# Shaping an antibody Fv against the UPF0248 protein YN1551_2990

A site that mixes charged, polar and aromatic side chains poses an awkward chemical problem: a binder has to cover the greasy parts while compensating the polar groups for the water they lose. Here that surface belonged to the UPF0248 protein YN1551_2990 from Saccharolobus islandicus.

Target sequence: MKIKDAVNMIRWEYREKIDDYVIIIIDRLTENGLKEISFSELDAVDNNYLYLKSEENTVIPLHRVLMIKRKSDNALIWKR

Starting Fv: VH: QVQLQESGPGLVKPSQTLSLTCSFSGFSLNTSDFNVGWIRQPSGKGLEWLAYIFFRGYKLYNPSLKSRLTISKDTSKNQVSLKITSVTAADTAVYFCARKHDTPLQYWGQGTLVTVSS VL: DIQMTQSTSSLSASVGDRVTITCRASQRIDDELAWYQQKPGKAVKLLIYYADNLQSGVPSRFSGSGSGTDYTLTISSLQQEDFATYFCQQSVGEVHTFGQGTKLEIK

Backbone model:
Amino acid sequence: MKIKDAVNMIRWEYREKIDDYVIIIIDRLTENGLKEISFSELDAVDNNYLYLKSEENTVIPLHRVLMIKRKSDNALIWKR
Amino acid sequence: QVQLQESGPGLVKPSQTLSLTCSFSGFSLNTSDFNVGWIRQPSGKGLEWLAYIFFRGYKLYNPSLKSRLTISKDTSKNQVSLKITSVTAADTAVYFCARKHDTPLQYWGQGTLVTVSS
Amino acid sequence: DIQMTQSTSSLSASVGDRVTITCRASQRIDDELAWYQQKPGKAVKLLIYYADNLQSGVPSRFSGSGSGTDYTLTISSLQQEDFATYFCQQSVGEVHTFGQGTKLEIK
């Protein structure tokens, strides 16, 4: 399953629990090289980018996405 | 085959607004695969990124120039525009538009020279 | 901002030479680096993306390498059409900065 389809599936199927889902991305500017993004911050996804709900219009390339996890049980939902 | 062409005024007086247009053939701005950037190059100097506009209308601006830049698109004309307000001689450069996919800038136009002079 | 430094501004070489152009970032960019070729009167051409991936249609004599802060573009056997200016670019920071360029000239 492609990352775009996985993101859209979670946004549709788990919309009532969306705060329980996170996207883990590569971020070379952090201490551990990773960053967690809550699905509640997510505005949209297309074939190439994640778009976040932010005043800065944050755009993240999909190639930086490593995995999607559920916080409540630490389940791995999708992996690159 | 993807082609991009910049169009600009050639000569602009100081304090005026510089308006540039990028026209496309070989792809449509309505697809999710096409994002557009503007880059400039002063004579004998390096390249400076100015702005991106993404398929969903999201925009990113170079923070040092953000207050003077406006990027927009007109999908019906298959065009992207850039405006730079309050120009000075420092804005004299060759201006390029380029298509950004999930890789870096894949396709560039040939550039258009804009000179700011009284 | 992340500064990109190309320590050599001009480089002379002959057809057939192996040429190496270097680019250094002011902080780690961990493969978020591209190489471009610029010739007068022509559109800028993407050569290498993500440090070592060859763009479609670019001859195999071009290659990229490096990691962390230090990156190189190599032309294994220089051809007549390779005389141009070469720029690196990082895409980690908010501002996607370019190196100042390395002009490759015929000896």

All structures and outcomes here were computed rather than measured, so treat effects on binding as informed guesses. Binder residues carry H: or L: for the heavy or light chain, and unprefixed residues belong to the target. Numbering runs sequentially along each chain and follows no antibody scheme.

## CDR-H1, CDR-H2 and their neighbors

The first variant, H:D33L + H:N35F, was disfavored by the calculation relative to the start. It exchanged small polar side chains in CDR-H1 for larger hydrophobic ones. Neither it nor the starting Fv could be placed reliably on the target, so no contacts explained the result.

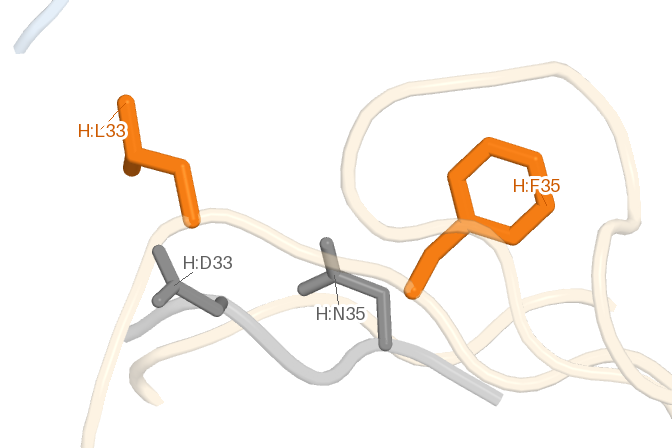
H:D33L + H:N35F, with the old binder laid onto the new pose, old side chains gray and new ones orange; target residues, blue in other close-ups, are too distant to be drawn. Only one of the repeated predictions is pictured each time, with dashes for its possible hydrogen bonds; the text goes by what most predictions agree on, which may be fewer bonds.

H:F54L + H:Y58H was also disfavored. In CDR-H2, it removed one aromatic ring and swapped another for a smaller, more polar one. Aromatic surface may have mattered, but the binding geometry remained uncertain.

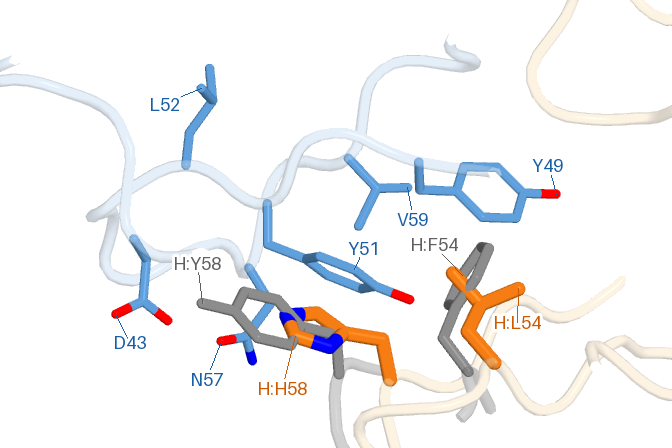
H:F54L + H:Y58H with target Asp43, Tyr49, Tyr51 and Val59.

The calculation likewise disfavored H:F54N + H:D102S. This put an amide in place of the CDR-H2 phenyl ring and took a negative charge from CDR-H3, again with no dependable complex to interpret.

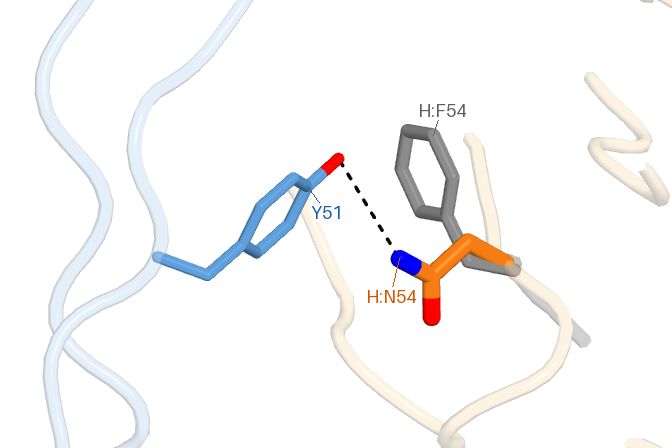
H:F54N with target Tyr51, the old binder laid onto the new pose.

H:S32Y + H:F55H + L:V92M came out about level with the start, which remained the running best. Added bulk in CDR-H1, a more polar ring in CDR-H2 and a longer side chain in CDR-L3 together left the placement unresolved.

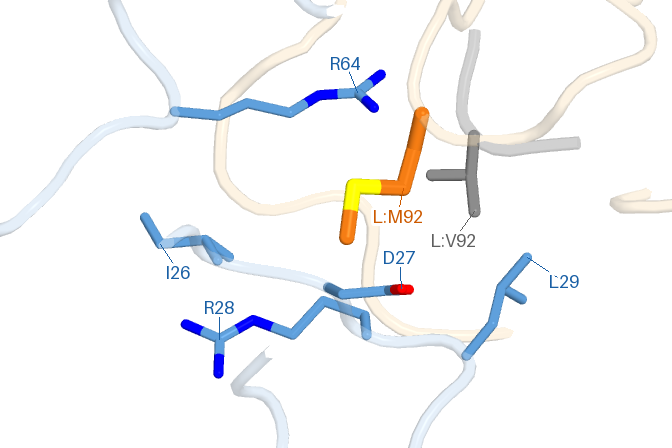
L:V92M with target Ile26, Asp27, Arg28, Leu29 and Arg64.

## CDR-L3 and the heavy-chain loops

H:H101L + L:S91Y was disfavored by the calculation. It made a CDR-H3 position hydrophobic and put a large ring in place of a small CDR-L3 hydroxyl side chain. The modelled complex was too uncertain to suggest a cause.

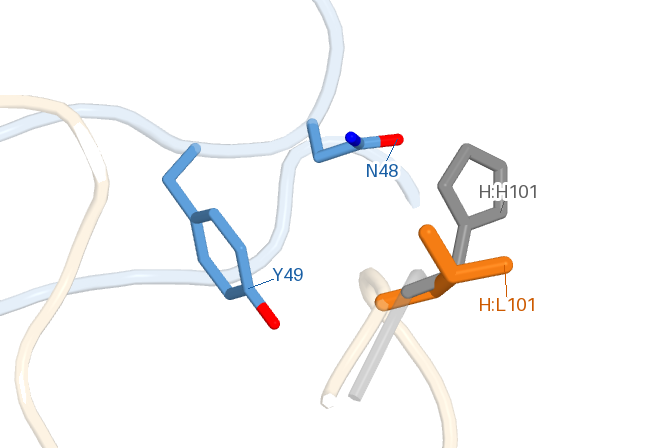
H:H101L with target Asn48 and Tyr49.

H:L60Q + L:V92A was favored and became the running best. The Fv now had a credible placement, with L:Ala92 resting against Arg28 and H:Gln60 in CDR-H2 just grazing Val59. A smaller side chain may have made room for the arginine, or glutamine may have suited a partly exposed position better than leucine. Neither replacement was tested alone, and both were carried forward.

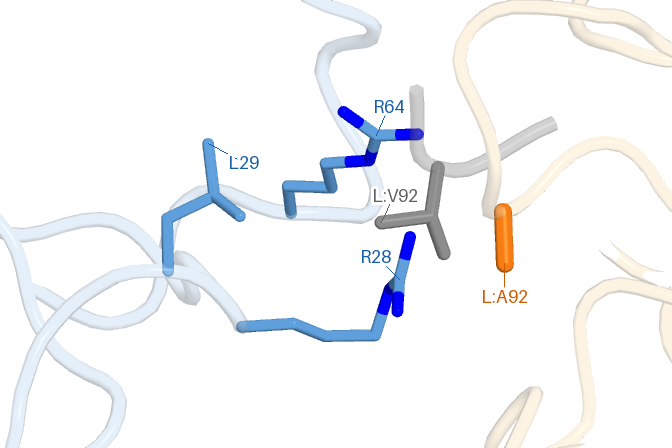
L:V92A with target Arg28, Leu29 and Arg64.

## Around target Asn48 and Tyr49

The calculation strongly disfavored H:F54N + H:K100L. In the running best, H:Phe54 lay against Tyr49, Tyr51 and Val59, while H:Lys100 in CDR-H3 leaned on Tyr49 and hydrogen-bonded to it. The variant had no reliable placement. Asparagine offers little nonpolar surface and a leucine side chain cannot hydrogen-bond, so the pair plausibly undermined the hold on Tyr49 from both loops.

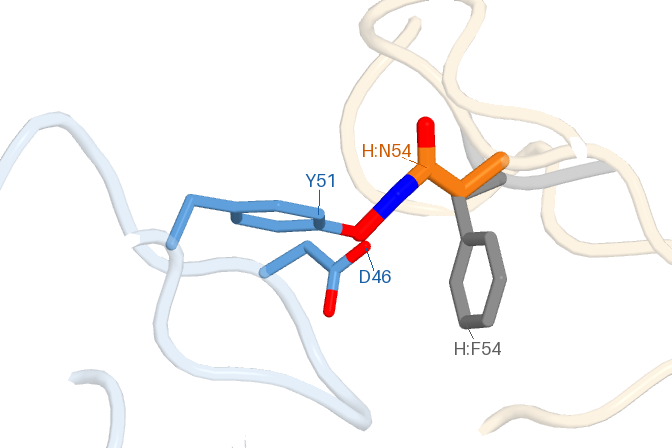
H:F54N with target Asp46 and Tyr51, the old binder laid onto the new pose.

H:K100L + H:H101D was neither favored nor disfavored, and was not kept. H:Leu100 lost the hydrogen bond to Tyr49 and only brushed that residue, while H:Asp101 hydrogen-bonded to Asn48 as the histidine had. Elsewhere, a backbone hydrogen bond from H:Asp102 to Tyr49 disappeared and L:Tyr50 gained a hydrogen bond to His63, perhaps in compensation. That H:K100L was tolerated here suggested H:F54N as the larger problem in the preceding variant.

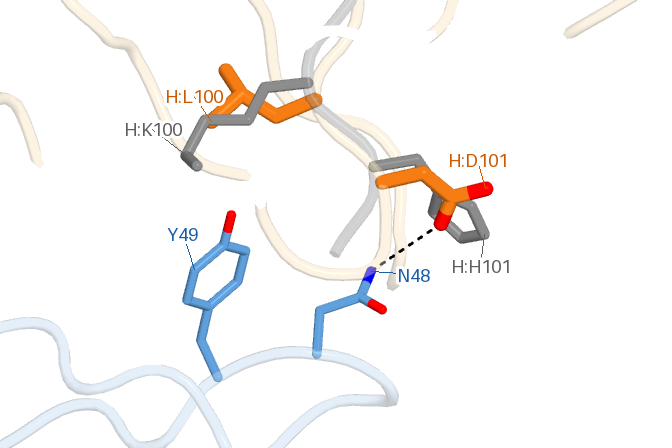
H:K100L + H:H101D with target Asn48 and Tyr49.

H:S32D + H:H101D was favored by the calculation, and both replacements entered the running best. Where H:His101 had hydrogen-bonded to Asn48, H:Asp101 made a backbone hydrogen bond to Tyr49. Position H:32 had no persistent target contact before or after, and H:Arg56 lost its salt bridge with Asp43. These contacts did not readily explain the gain, although the aspartates might have shifted how the loops sat.

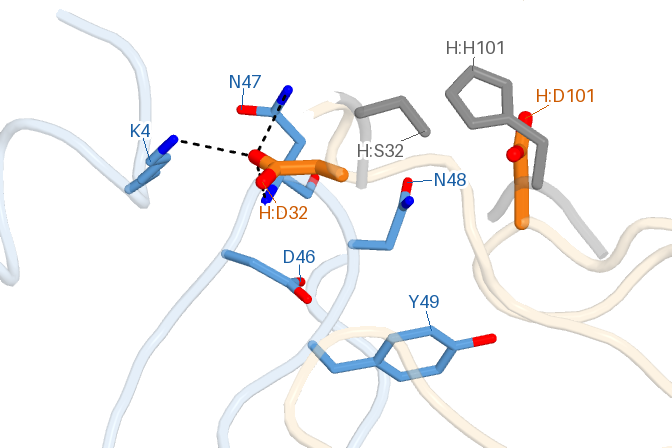
H:S32D + H:H101D with target Lys4, Asp46, Asn47, Asn48 and Tyr49, the old binder laid onto the new pose.

## The heavy chain against the target's strands

H:N35H + H:F54N + H:K100L was heavily disfavored. Each replaced residue had touched Tyr49: H:Asn35 and H:Phe54 through packing, and H:Lys100 through a hydrogen bond. The phenylalanine had also covered Tyr51 and Val59. Remodelling so much of this patch probably explained why the Fv no longer settled into a clear position.

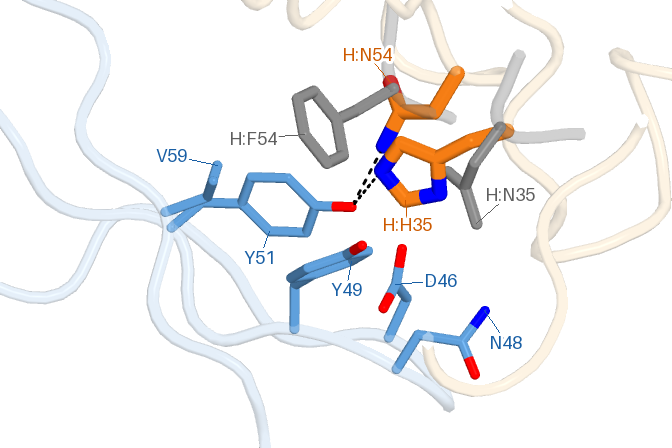
H:N35H + H:F54N with target Asn48, Tyr49, Tyr51 and Val59.

The calculation disfavored H:F54N + H:Y58I + H:D102S by a wide margin. H:Tyr58 had hydrogen-bonded to Asp43 and the Leu52 backbone while lying against Tyr51, Asn57, Thr58 and Val59. Isoleucine is hydrophobic but has neither the flat ring nor the hydroxyl for that mixed role. The variant also gave up the H:Phe54 ring and altered H:Asp102, which had rested on Asn48, so its uncertain placement could not be traced to one replacement.

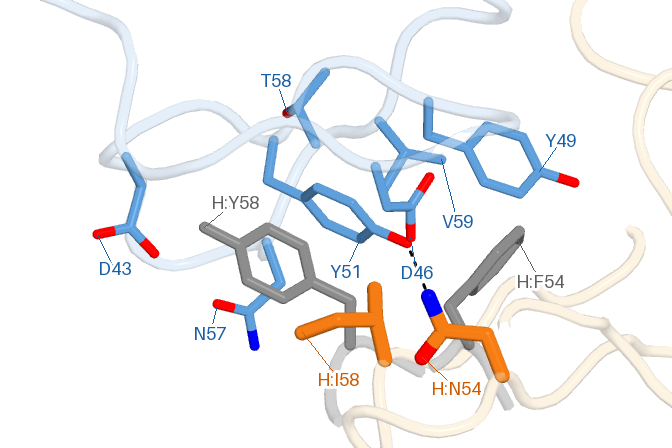
H:F54N + H:Y58I with target Asp43, Tyr49, Tyr51, Asn57, Thr58 and Val59.

H:F34V + H:N35V + H:T103G was favored, and all three replacements were carried forward. H:Val35 packed against Tyr49 as the asparagine had, perhaps giving the ring a better nonpolar partner. H:Gly103 lightly touched Tyr49, whereas the threonine had made no lasting contact, and position H:34 had none in either form. H:Asp101 also gained a backbone hydrogen bond to Asn48. Smaller side chains may have let the loops settle closer, but their separate contributions were unknown.

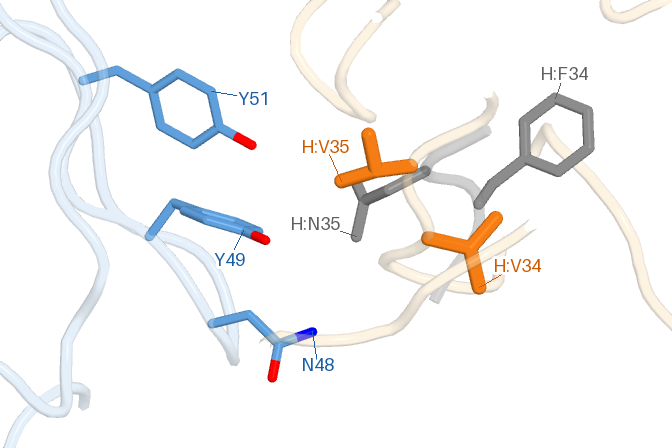
H:F34V + H:N35V with target Asn48, Tyr49 and Tyr51.

H:R56F + H:G103L was strongly disfavored by the calculation. H:Arg56 had lain against Ala44 and Tyr51, and H:Gly103 had skimmed Tyr49, but the variant could not be positioned with confidence. A rigid, uncharged ring may have been a poor substitute for flexible arginine near this acidic stretch of the target. Alternatively, leucine may have crowded or stiffened CDR-H3.

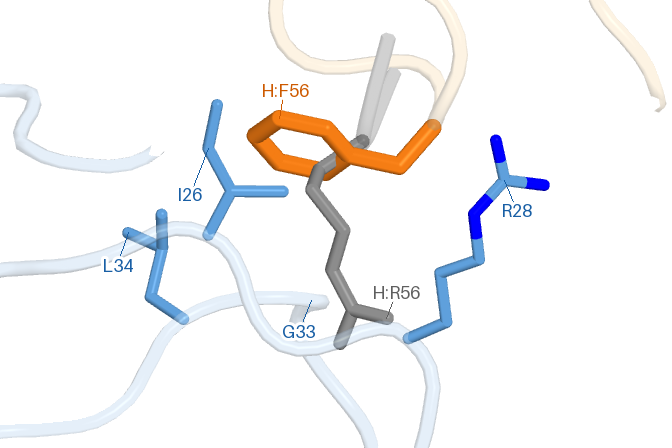
H:R56F with target Ile26, Arg28, Gly33 and Leu34, the old binder laid onto the new pose.

H:F54N + H:Y58I was sharply disfavored as well. The original rings had together covered Tyr49, Tyr51, Leu52 and Asn57 through Val59, with the tyrosine adding its hydrogen bonds. Without them, no convincing complex emerged. Because H:Asp102 was retained this time, the CDR-H2 pair was sufficient for a large predicted loss.

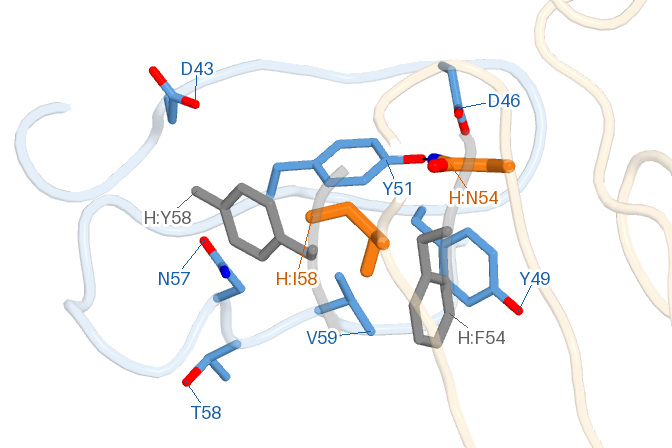
H:F54N + H:Y58I with target Asp43, Asp46, Tyr49, Tyr51 and Val59.

The calculation disfavored H:Q60Y + H:K100L + H:D101E. H:Tyr60 packed against Val59 and hydrogen-bonded to its backbone, going well beyond the glutamine's light touch. However, H:Leu100 again lost the hydrogen bond to Tyr49, the backbone hydrogen bond at H:101 moved from Asn48 to Tyr49, and H:Asp102 left Asn48 to pack and hydrogen-bond with His63. The rearrangement of CDR-H3 may have cost more than the new contacts returned.

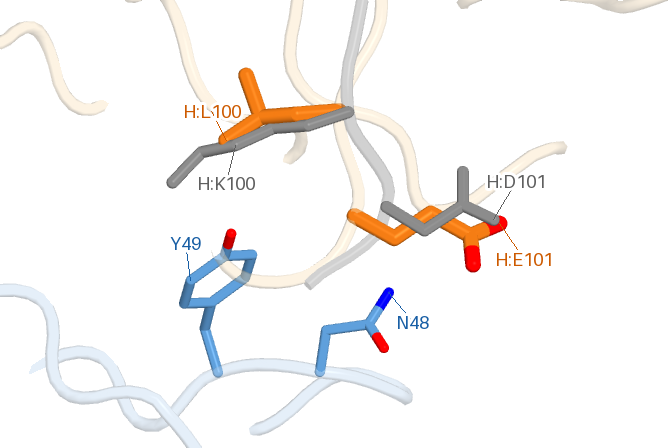
H:K100L + H:D101E with target Asn48 and Tyr49.

## The whole interface

The best design overall combined H:S32D + H:F34V + H:N35V + H:L60Q + H:H101D + H:T103G + L:V92A. The calculation strongly favored it over the start, although confidence in its predicted interface was only moderate.

Final Fv: VH: QVQLQESGPGLVKPSQTLSLTCSFSGFSLNTDDVVVGWIRQPSGKGLEWLAYIFFRGYKQYNPSLKSRLTISKDTSKNQVSLKITSVTAADTAVYFCARKDDGPLQYWGQGTLVTVSS VL: DIQMTQSTSSLSASVGDRVTITCRASQRIDDELAWYQQKPGKAVKLLIYYADNLQSGVPSRFSGSGSGTDYTLTISSLQQEDFATYFCQQSAGEVHTFGQGTKLEIK

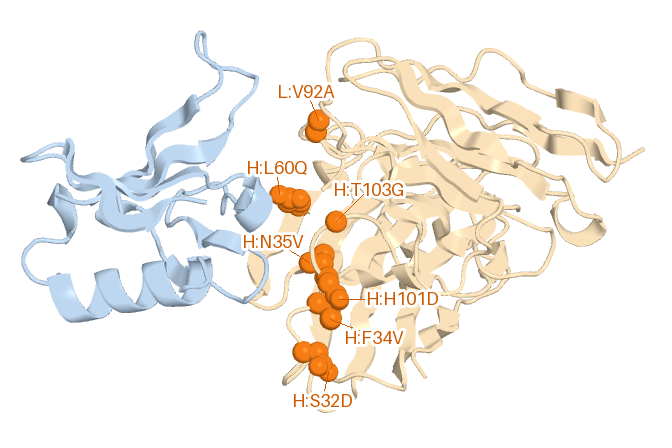
The final complex, with the target pale blue, the binder pale orange and side chains that differ from the start as orange spheres.

The predictions favored an aromatic CDR-H2 over the target's strands: H:Phe54 across Tyr49, Tyr51 and Val59, and H:Tyr58 combining packing with hydrogen bonds to Asp43 and the Leu52 backbone. H:Arg56 added a long, flexible side chain against Ala44 and Tyr51. Around Tyr49, the preferred combination was a compact nonpolar H:Val35, a hydrogen-bonding H:Lys100 and a minimal H:Gly103.

Polar contacts completed the modelled interface. H:Asp33, H:Asp101 and H:Asp102 met the Asn48 loop, although H:Asp33 sat close to the like-charged Asp46. Acidic L:Asp30 and L:Glu32 paired with Arg28, and the glutamate also with Arg64. L:Tyr50 hydrogen-bonded to His63, while the backbones of L:Ile29 and L:Ser91 did so to Arg28 and Arg64, respectively. Most of these light-chain positions were never varied.

With the caveat that replacements always came in groups, the predictions favored keeping H:60 polar and L:92 small. They argued against combinations that put large hydrophobic residues at H:33 and H:35 or at H:56 and H:103, and most consistently against those that removed the aromatic ring at H:54, with or without the one at H:58.